The binder covers a patch of strands and adjoining loops on a DUF971 domain-containing protein from a Dehalococcoidia bacterium, where acidic side chains lie beside leucines and aromatic rings. The binder is a nanobody, with three variable loops called CDR1, CDR2 and CDR3. Nothing here is measured in an experiment: structures and binding effects alike are computed predictions.

Target sequence: MPHDNTISAIALNDGAVTITWADDTVSTLSAQYLRVNCACAECVEEWTNRKLLDPATVPTNLQAEDYLMVGKYAVQFLWSDGHYTGIYPFDMLRSLVDRQAASG

Starting nanobody: DVQLVESGGGLVQPGGSLRLSCAYSGSVSKIKIIDWYRQAPGKERELVAGIRRLRRYGADSTNYADSVKGRFTISRDSAKNTVYLQMNSLKPEDTAVYYCNAVAMGRRGIEPYWGQGTQVTVSS

A model of the two together, with the target as the first chain:
């Protein structure tokens, strides 16, 4: 299937990340939720996929302090706890939006 | 790019003090975090202390490893582009090479930069 998960803009809000998709739809993700779901090698064990990050250690007042687009396919965030190694592909961000909506 | 130069290491008696300096240069405005790490022979490198510029409040945020809390203080002099690690009440267990690390907003990603290290030896 063609990918339609291109992101045209990202805004960093108080405790949240707002995504504008290429079709002009808008999604909002909590920063804590994004941080808890980081999939980098420090947060998820590569061999077993076991979660290395203890979610309880992520503050509820976590902020996204800055971000960079990685190529045309992913976003990297700098978190207020100093964590920066997570790369979030656009498809992953879409999945996280869908999961957040399903749980609410 | 970012360059980091550590200085201030040396030999000191137990209970003594040292101040390490990390002079940073290059793309200074891109730097978000400066940390001190250390590595003793035969051990893994460990975070000692860090200083972060939180944009929302304009103030630096500091953090410390439990093993150094109350003895070490990290500080920054932005006029001199230098971060300091004041190390008091030094113990033989503090013997290590101390490395300065910067995390900066690079063109292709958020990137770490490392200094060459400075030796601290605590021995009677």
């Amino acid at each position: 299937m063609p990918h339609d998960n291109t992101i045209s803009a990202i805004a960093l809000n108080d405790g949240a990340v707002t995504i504008t998709w290429a079709d002009d739809t808008v999604s909002t993700l909590s920063a804590q939720y994004l941080r808890v779901n980081c999939a980098c090698a420090e947060c998820v064990e590569e061999w077993t996929n076991r979660k290395l990050l203890d979610p309880a250690t992520v503050p509820t007042n976590l902020q996204a302090e800055d971000y960079l687009m990685v190529g045309k396919y992913a976003v990297q965030f700098l978190w207020s706890d100093g964590h920066y190694t997570g790369i979030y592909p656009f498809d992953m961000l879409r999945s996280l939006v869908d999961r957040q909506a399903a749980s609410g | 790019d970012v360059q980091l130069v550590e200085s201030g290491g040396g030999l000191v008696q137990p209970g003594g003090s040292l101040r390490l300096s990390c002079a940073y240069s290059g793309s200074v405005s891109k730097i978000k975090i400066i940390d001190w790490y250390r590595q003793a022979p035969g051990k893994e490198r460990e975070l000692v202390a860090g200083i972060r510029r939180l944009r929302r409040y304009g103030a630096d945020s500091t953090n410390y490893a439990d093993s150094v809390k109350g003895r070490f203080t990290i500080s920054r002099d932005s006029a001199k582009n230098t971060v300091y690690l004041q190390m008091n009440s030094l113990k033989p267990e503090d013997t290590a090479v101390y490395y300065c690390n910067a995390v900066a907003m690079g063109r292709r990603g958020i990137e770490p930069y490392w200094g060459q290290g400075t030796q601290v030896t605590v021995s009677s």

Residues are numbered sequentially along each chain, without an antibody numbering scheme. Every change is made in the binder, and each variant is compared with the current lead, the best design so far, beginning with the starting nanobody.

## Variant 1: positions 32 and 103

The changes p.Lys32Trp and p.Val103Trp come together. Lys32, in CDR1, forms a salt bridge with target Asp66 and rests against target Leu78, while Val103, in CDR3, meets target Tyr84.

The pair is predicted to be severely damaging, and no reliable binding arrangement emerges. Losing the charge pair could be responsible, as could crowding by either large indole ring.

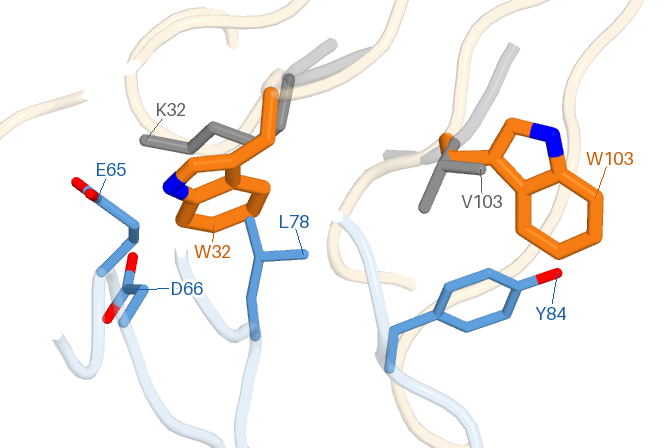
The changes p.Lys32Trp and p.Val103Trp, with old side chains in gray, new ones in orange, and target Glu65, Asp66, Leu78 and Tyr84 in blue. Dashes in these pictures mark polar contacts in a single prediction; the description keeps to bonds found in a majority of the models.

## Variant 2: position 106

Gly106 in CDR3 only grazes target Leu68, and p.Gly106Thr gives it a branched side chain.

The prediction is that this is highly damaging, with the nanobody's placement left uncertain. Glycine allows backbone angles that other residues resist, so it may matter more for loop shape than for contact.

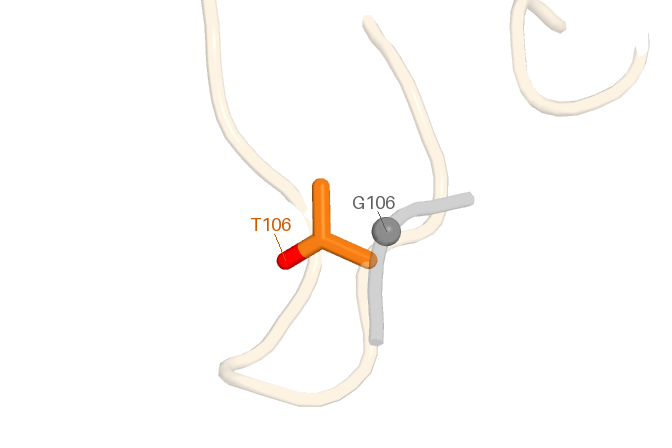
The site of p.Gly106Thr, with no target residue near enough to draw.

## Variant 3: position 109

Another CDR3 glycine, in faint contact with target Leu68 and Gln76, is replaced in p.Gly109Met.

This is predicted to be advantageous, and the variant becomes the current lead. Met109 brushes the same residues just as lightly, so contacts do not explain the gain. One possibility is that removing this glycine usefully restricts the loop's motion.

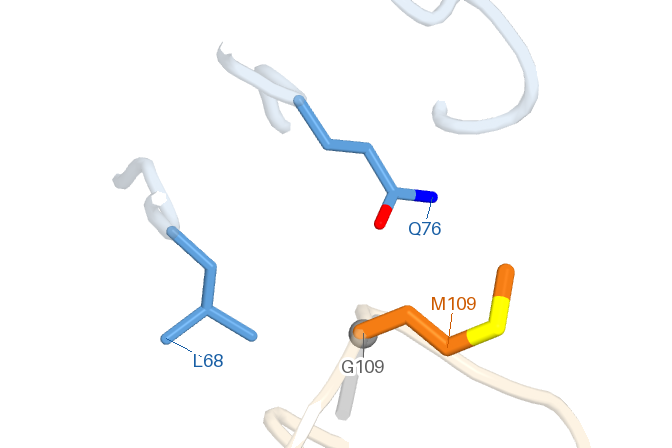
The change p.Gly109Met beside target Leu68 and Gln76.

## Variant 4: position 106

With p.Gly106Asp, a short acidic side chain replaces the glycine that skims target Leu68.

It is predicted to be very damaging, and the complex cannot be modelled with confidence. Repulsion from the acidic surface might contribute, but neutral threonine also fares badly, so a need for glycine's flexibility or small size is the simpler inference.

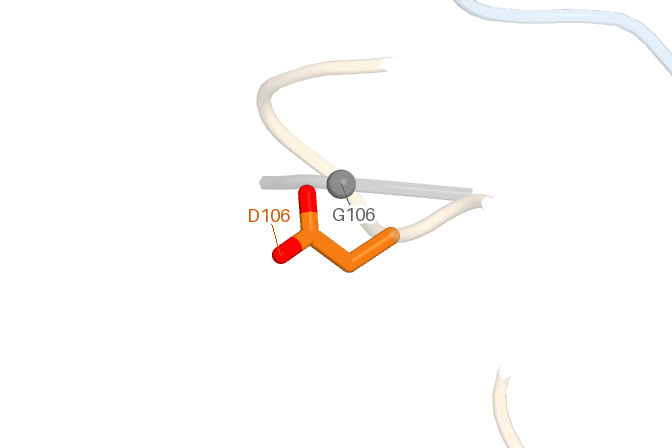
The site of p.Gly106Asp, with no target residue within drawing range.

## Variant 5: positions 56 and 105

This variant combines p.Arg56Tyr in CDR2 with p.Met105Phe in CDR3. Arg56 has no consistent partner, whereas Met105 lies along a target strand at Asp66, Tyr67 and Leu68.

Together they are predicted to be strongly damaging, leaving no dependable bound structure. A rigid phenyl ring may fit poorly where methionine can bend, though the tyrosine could also be at fault.

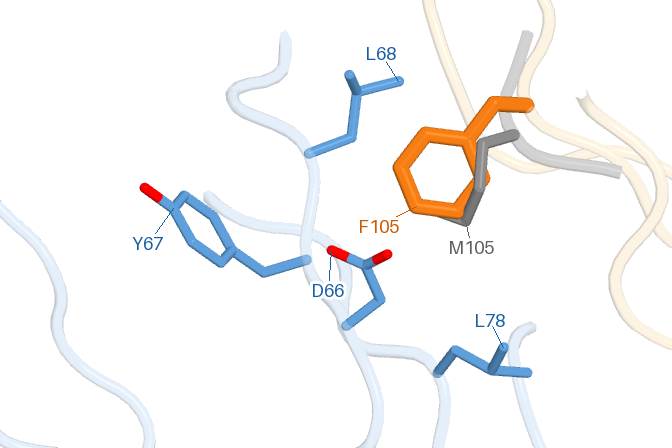
The change p.Met105Phe among target Asp66, Tyr67, Leu68 and Leu78.

## Variant 6: positions 56 and 107

Two arginines are replaced, by p.Arg56Leu in CDR2 and p.Arg107Ser in CDR3. Neither holds a lasting contact with the target.

The combination is predicted to be advantageous, and both changes join Met109 in the current lead. Leu56 settles against target Asp14 and Gln63, and neighbouring binder Arg55 gains a hydrogen bond to the backbone of target Asn13. Ser107 finds no steady partner. This suggests a better-seated CDR2, although the two changes are not tested separately here.

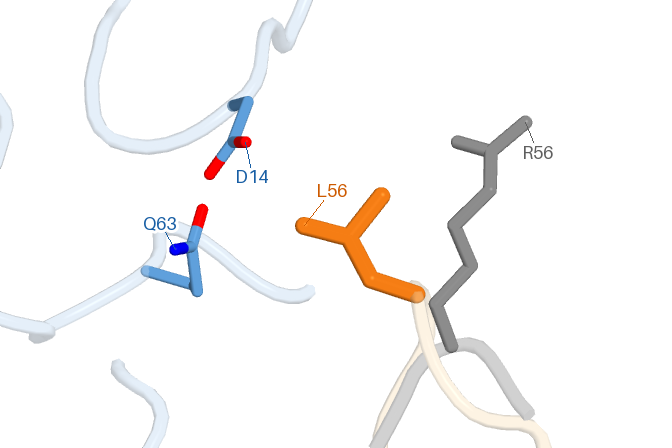
The change p.Arg56Leu next to target Asp14 and Gln63.

## Variant 7: position 55

The change p.Arg55Met alters a CDR2 residue that hydrogen-bonds to the backbone of target Leu12, Asn13 and Ala64. Arg55 also leans on target Leu12 and Glu65, and its own backbone bonds to Glu65.

Methionine is predicted to be severely damaging. It keeps only a glancing contact with Glu65, and binder Leu56 loses target Asp14 and Gln63. Methionine is long but lacks arginine's hydrogen-bond donors, which probably anchor this stretch of loop to the target's backbone carbonyls.

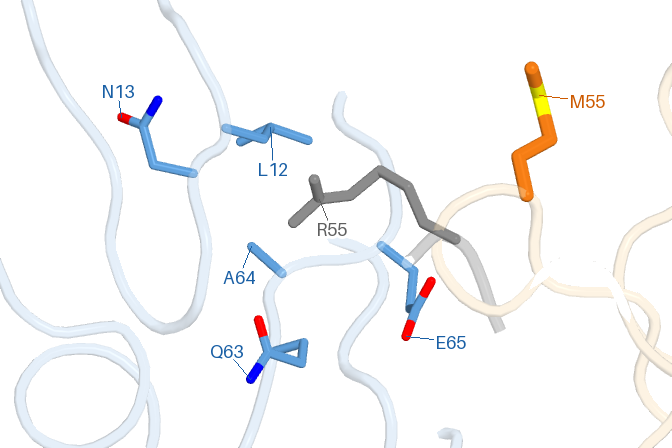
The change p.Arg55Met with target Leu12, Asn13, Gln63, Ala64 and Glu65.

## Variant 8: positions 56 and 109

Here p.Leu56Arg and p.Met109Gly restore two starting residues. Leu56 sits against target Asp14 and Gln63, and Met109 lightly meets target Leu68 and Gln76.

The double reversal is predicted to be highly damaging. Gly109 keeps the faint contacts, but Arg56 reaches only Gln63, and binder Arg55 loses its bonds to the backbone of target Asn13 and Ala64. Ser107 alone therefore does not sustain the earlier gains, and position 56 may help to orient Arg55.

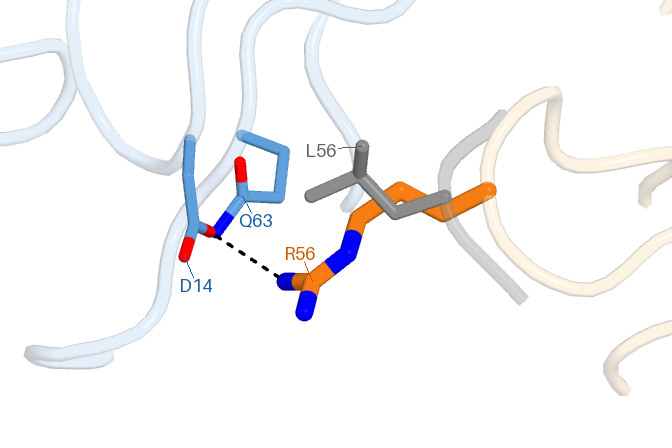
The change p.Leu56Arg near target Asp14 and Gln63.

## Variant 9: position 52

Arg52 in CDR2 lies against Asp81 in a target loop, and p.Arg52Ser makes it short and neutral.

A strongly damaging effect is predicted. Ser52 has no stable contact and the nanobody shifts, so that binder Arg55 no longer rests on target Glu65, nor binder Met105 on target Tyr67. Arg52 seems to help set the orientation of the whole binder.

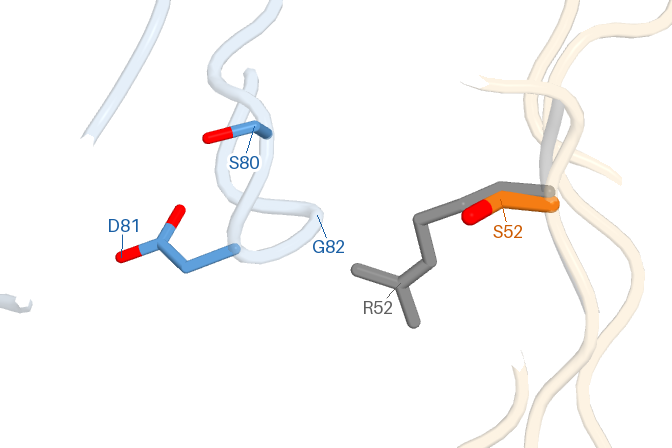
The change p.Arg52Ser facing target Ser80, Asp81 and Gly82.

## Variant 10: position 52

In p.Arg52Asn, the same arginine beside target Asp81 gives way to an amide.

This too is predicted to be very damaging, and no trustworthy placement results. Asparagine and serine can both form hydrogen bonds, so the missing feature is probably arginine's reach, its positive charge, or both.

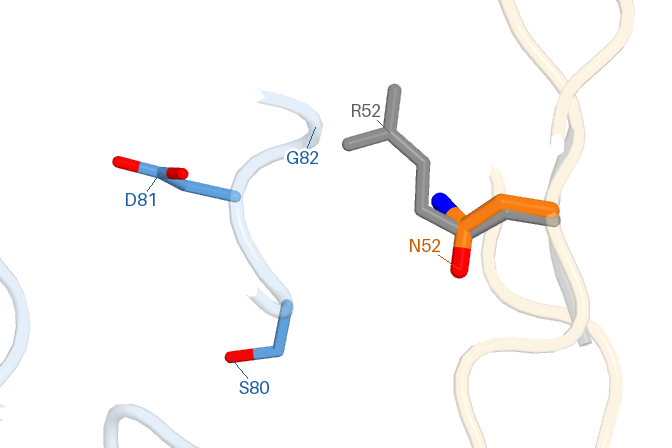
The change p.Arg52Asn, laid onto the earlier design's pose, with target Ser80, Asp81 and Gly82.

## Variant 11: position 56

The change p.Leu56Ile moves the branch point of the CDR2 side chain that touches target Asp14 and Gln63.

It is predicted to be tolerated, with essentially no difference, so the current lead keeps leucine. Ile56 retains Gln63 but not Asp14, and binder Arg55 stops leaning on target Glu65. An aliphatic residue of this size apparently suffices without those particular contacts.

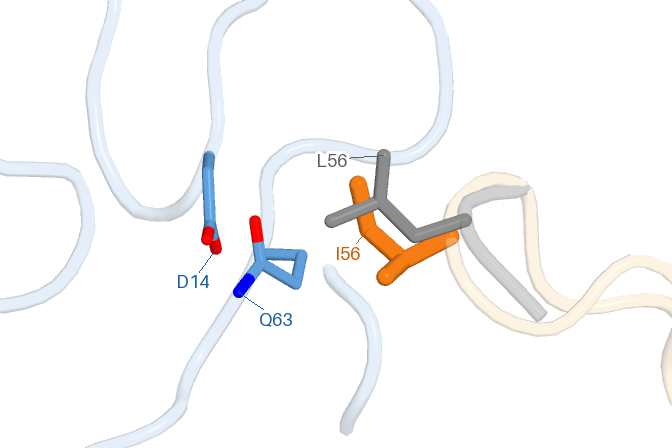
The change p.Leu56Ile alongside target Asp14 and Gln63.

## Variant 12: position 105

Met105 in CDR3 spans target Asp66, Tyr67 and Leu68, and p.Met105Leu substitutes a shorter, branched hydrophobic residue.

The predicted effect is neutral: leucine is tolerated but not carried forward. Leu105 touches only Asp66, while binder Ile110 picks up target Tyr67, which may compensate for the lost contact.

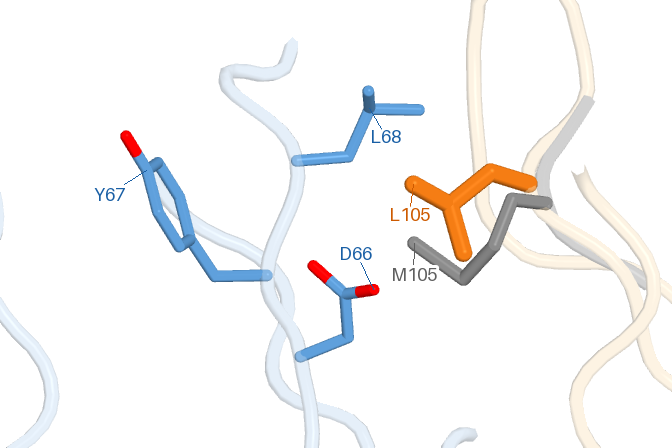
The change p.Met105Leu against target Asp66, Tyr67 and Leu68.

## Variant 13: positions 32 and 33

Adjacent CDR1 residues change in p.Lys32Leu and p.Ile33Tyr. Lys32 pairs with target Asp66 and touches target Leu78, and Ile33 sits over target Gly82.

The variant is predicted to be severely damaging and yields no convincing complex. Leucine cannot form the salt bridge, and tyrosine may be too large for the close approach to Gly82. Either could account for the result.

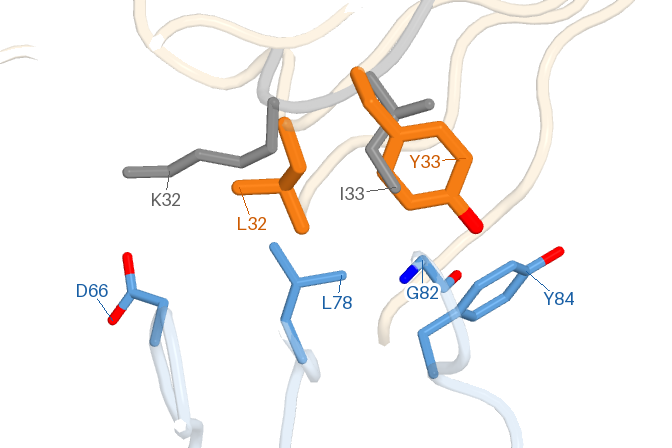
The changes p.Lys32Leu and p.Ile33Tyr, laid onto the earlier design's pose, with target Asp66, Leu78, Gly82 and Tyr84.

## Variant 14: positions 32 and 54

This variant pairs p.Lys32Arg with p.Leu54Lys. Lys32 has its salt bridge to target Asp66 and its contact with target Leu78, while Leu54, in CDR2, just reaches target Glu65.

The two are predicted to be advantageous together, and both enter the current lead. Arg32 preserves lysine's salt bridge and Leu78 contact, Lys54 only grazes Glu65, and binder Leu56 lets go of target Gln63. The contacts offer no clear cause. Arginine's broad guanidinium group may suit Asp66 better, or the added positive charge at position 54 may complement the acidic surface.

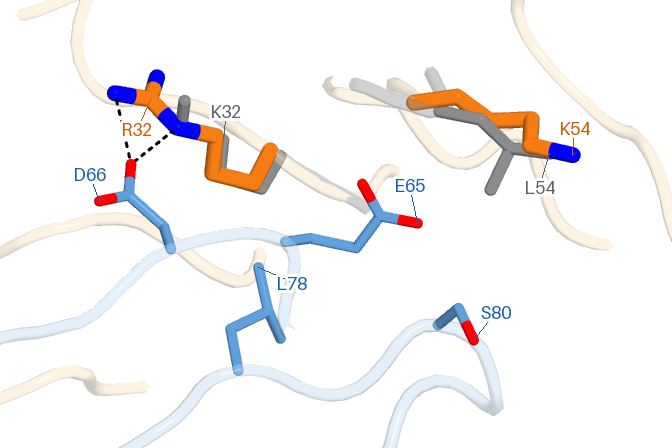
The changes p.Lys32Arg and p.Leu54Lys with target Glu65, Asp66, Leu78 and Ser80.

## Variant 15: position 32

Made alone, p.Arg32Leu puts a hydrophobic side chain in place of the arginine that pairs with target Asp66 and lies against target Leu78.

The substitution is predicted to be highly damaging, and the binding mode becomes uncertain. This isolates position 32. Lysine and arginine both serve, whereas every variant with leucine or tryptophan here fares badly, which points to a need for the salt bridge.

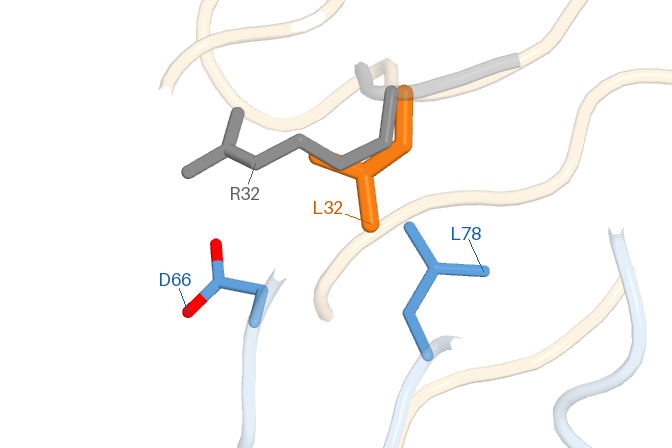
The change p.Arg32Leu beside target Asp66 and Leu78.

## Variant 16: position 112

Pro112 in CDR3 rests against target Tyr84, and p.Pro112Ala trades its ring for a methyl group.

Alanine is predicted to be tolerated, about level with proline, and the current lead stands. Ala112 scarcely reaches Tyr84, so this contact seems dispensable, perhaps because binder Val103 and Ile110 also meet that tyrosine.

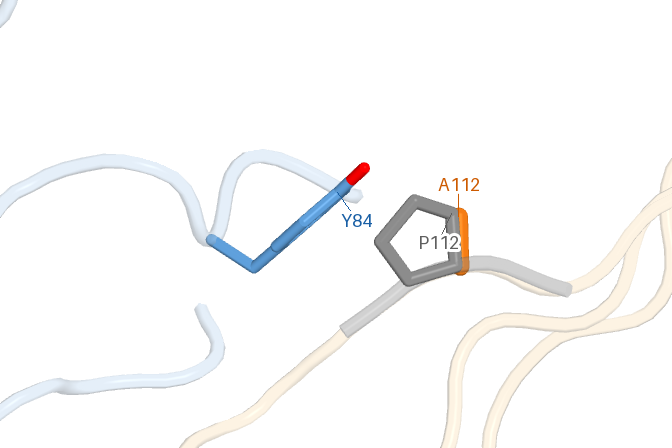
The change p.Pro112Ala next to target Tyr84.

## Variant 17: positions 110 and 112

The changes p.Ile110Thr and p.Pro112Gln make CDR3 more polar. Ile110 nestles among target Leu68, Gln76, Phe77, Leu78 and Tyr84, with its backbone hydrogen-bonded to Gln76, and Pro112 adjoins Tyr84.

In combination they are predicted to be strongly damaging, with no credible bound arrangement. Threonine probably covers this largely hydrophobic patch poorly. Glutamine cannot be excluded as a cause, however, since tolerance of alanine at position 112 says little about a larger residue.

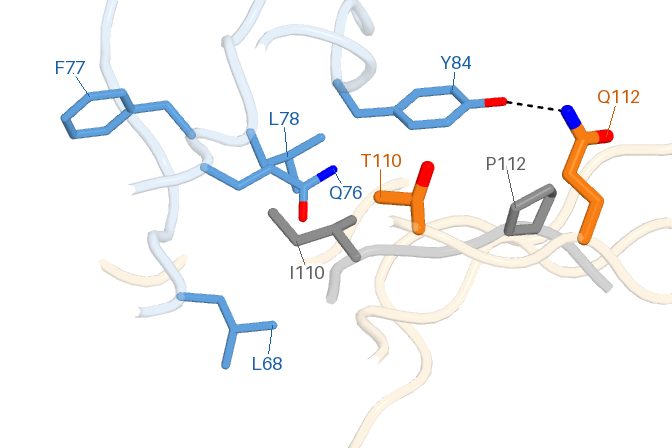
The changes p.Ile110Thr and p.Pro112Gln with target Leu68, Gln76, Phe77, Leu78 and Tyr84.

## The final design and what the target favors

The best design carries p.Lys32Arg, p.Leu54Lys, p.Arg56Leu, p.Arg107Ser and p.Gly109Met. It is predicted to be far better than the starting nanobody, and its interface is modelled with confidence.

Final sequence: DVQLVESGGGLVQPGGSLRLSCAYSGSVSKIRIIDWYRQAPGKERELVAGIRRKRLYGADSTNYADSVKGRFTISRDSAKNTVYLQMNSLKPEDTAVYYCNAVAMGSRMIEPYWGQGTQVTVSS

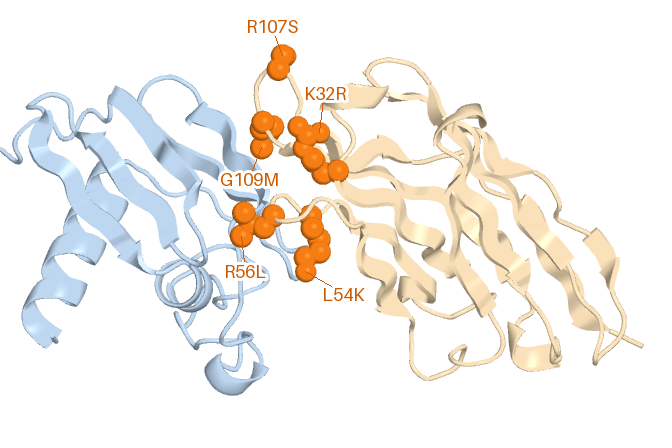
The whole final complex, with the target in pale blue, the binder in pale orange, and side chains that differ from the start as orange spheres.

The predictions favor long, positively charged side chains at specific binder positions. Arginine or lysine at 32 pairs with target Asp66. Arg52 reaches the backbone of target Ser80 and Asp81, and Arg55 bonds to the backbone of target Leu12, Asn13 and Ala64. Positive charge is not favored everywhere, since replacing the arginines at 56 and 107 together is predicted to help.

Around these anchors, the predictions favor medium-sized hydrophobic residues: isoleucine at 110 on the patch around target Leu78 and Tyr84, methionine or leucine at 105, and leucine or isoleucine at 56. Methionine is preferred to glycine at 109 despite little contact, and 112 accepts proline or alanine.

They argue against neutral replacements at 32, 52 or 55, and against replacing Gly106. Large aromatic residues at 33, 56, 103 or 105 and a polar residue at 110 also look best avoided, though that evidence comes only from paired changes.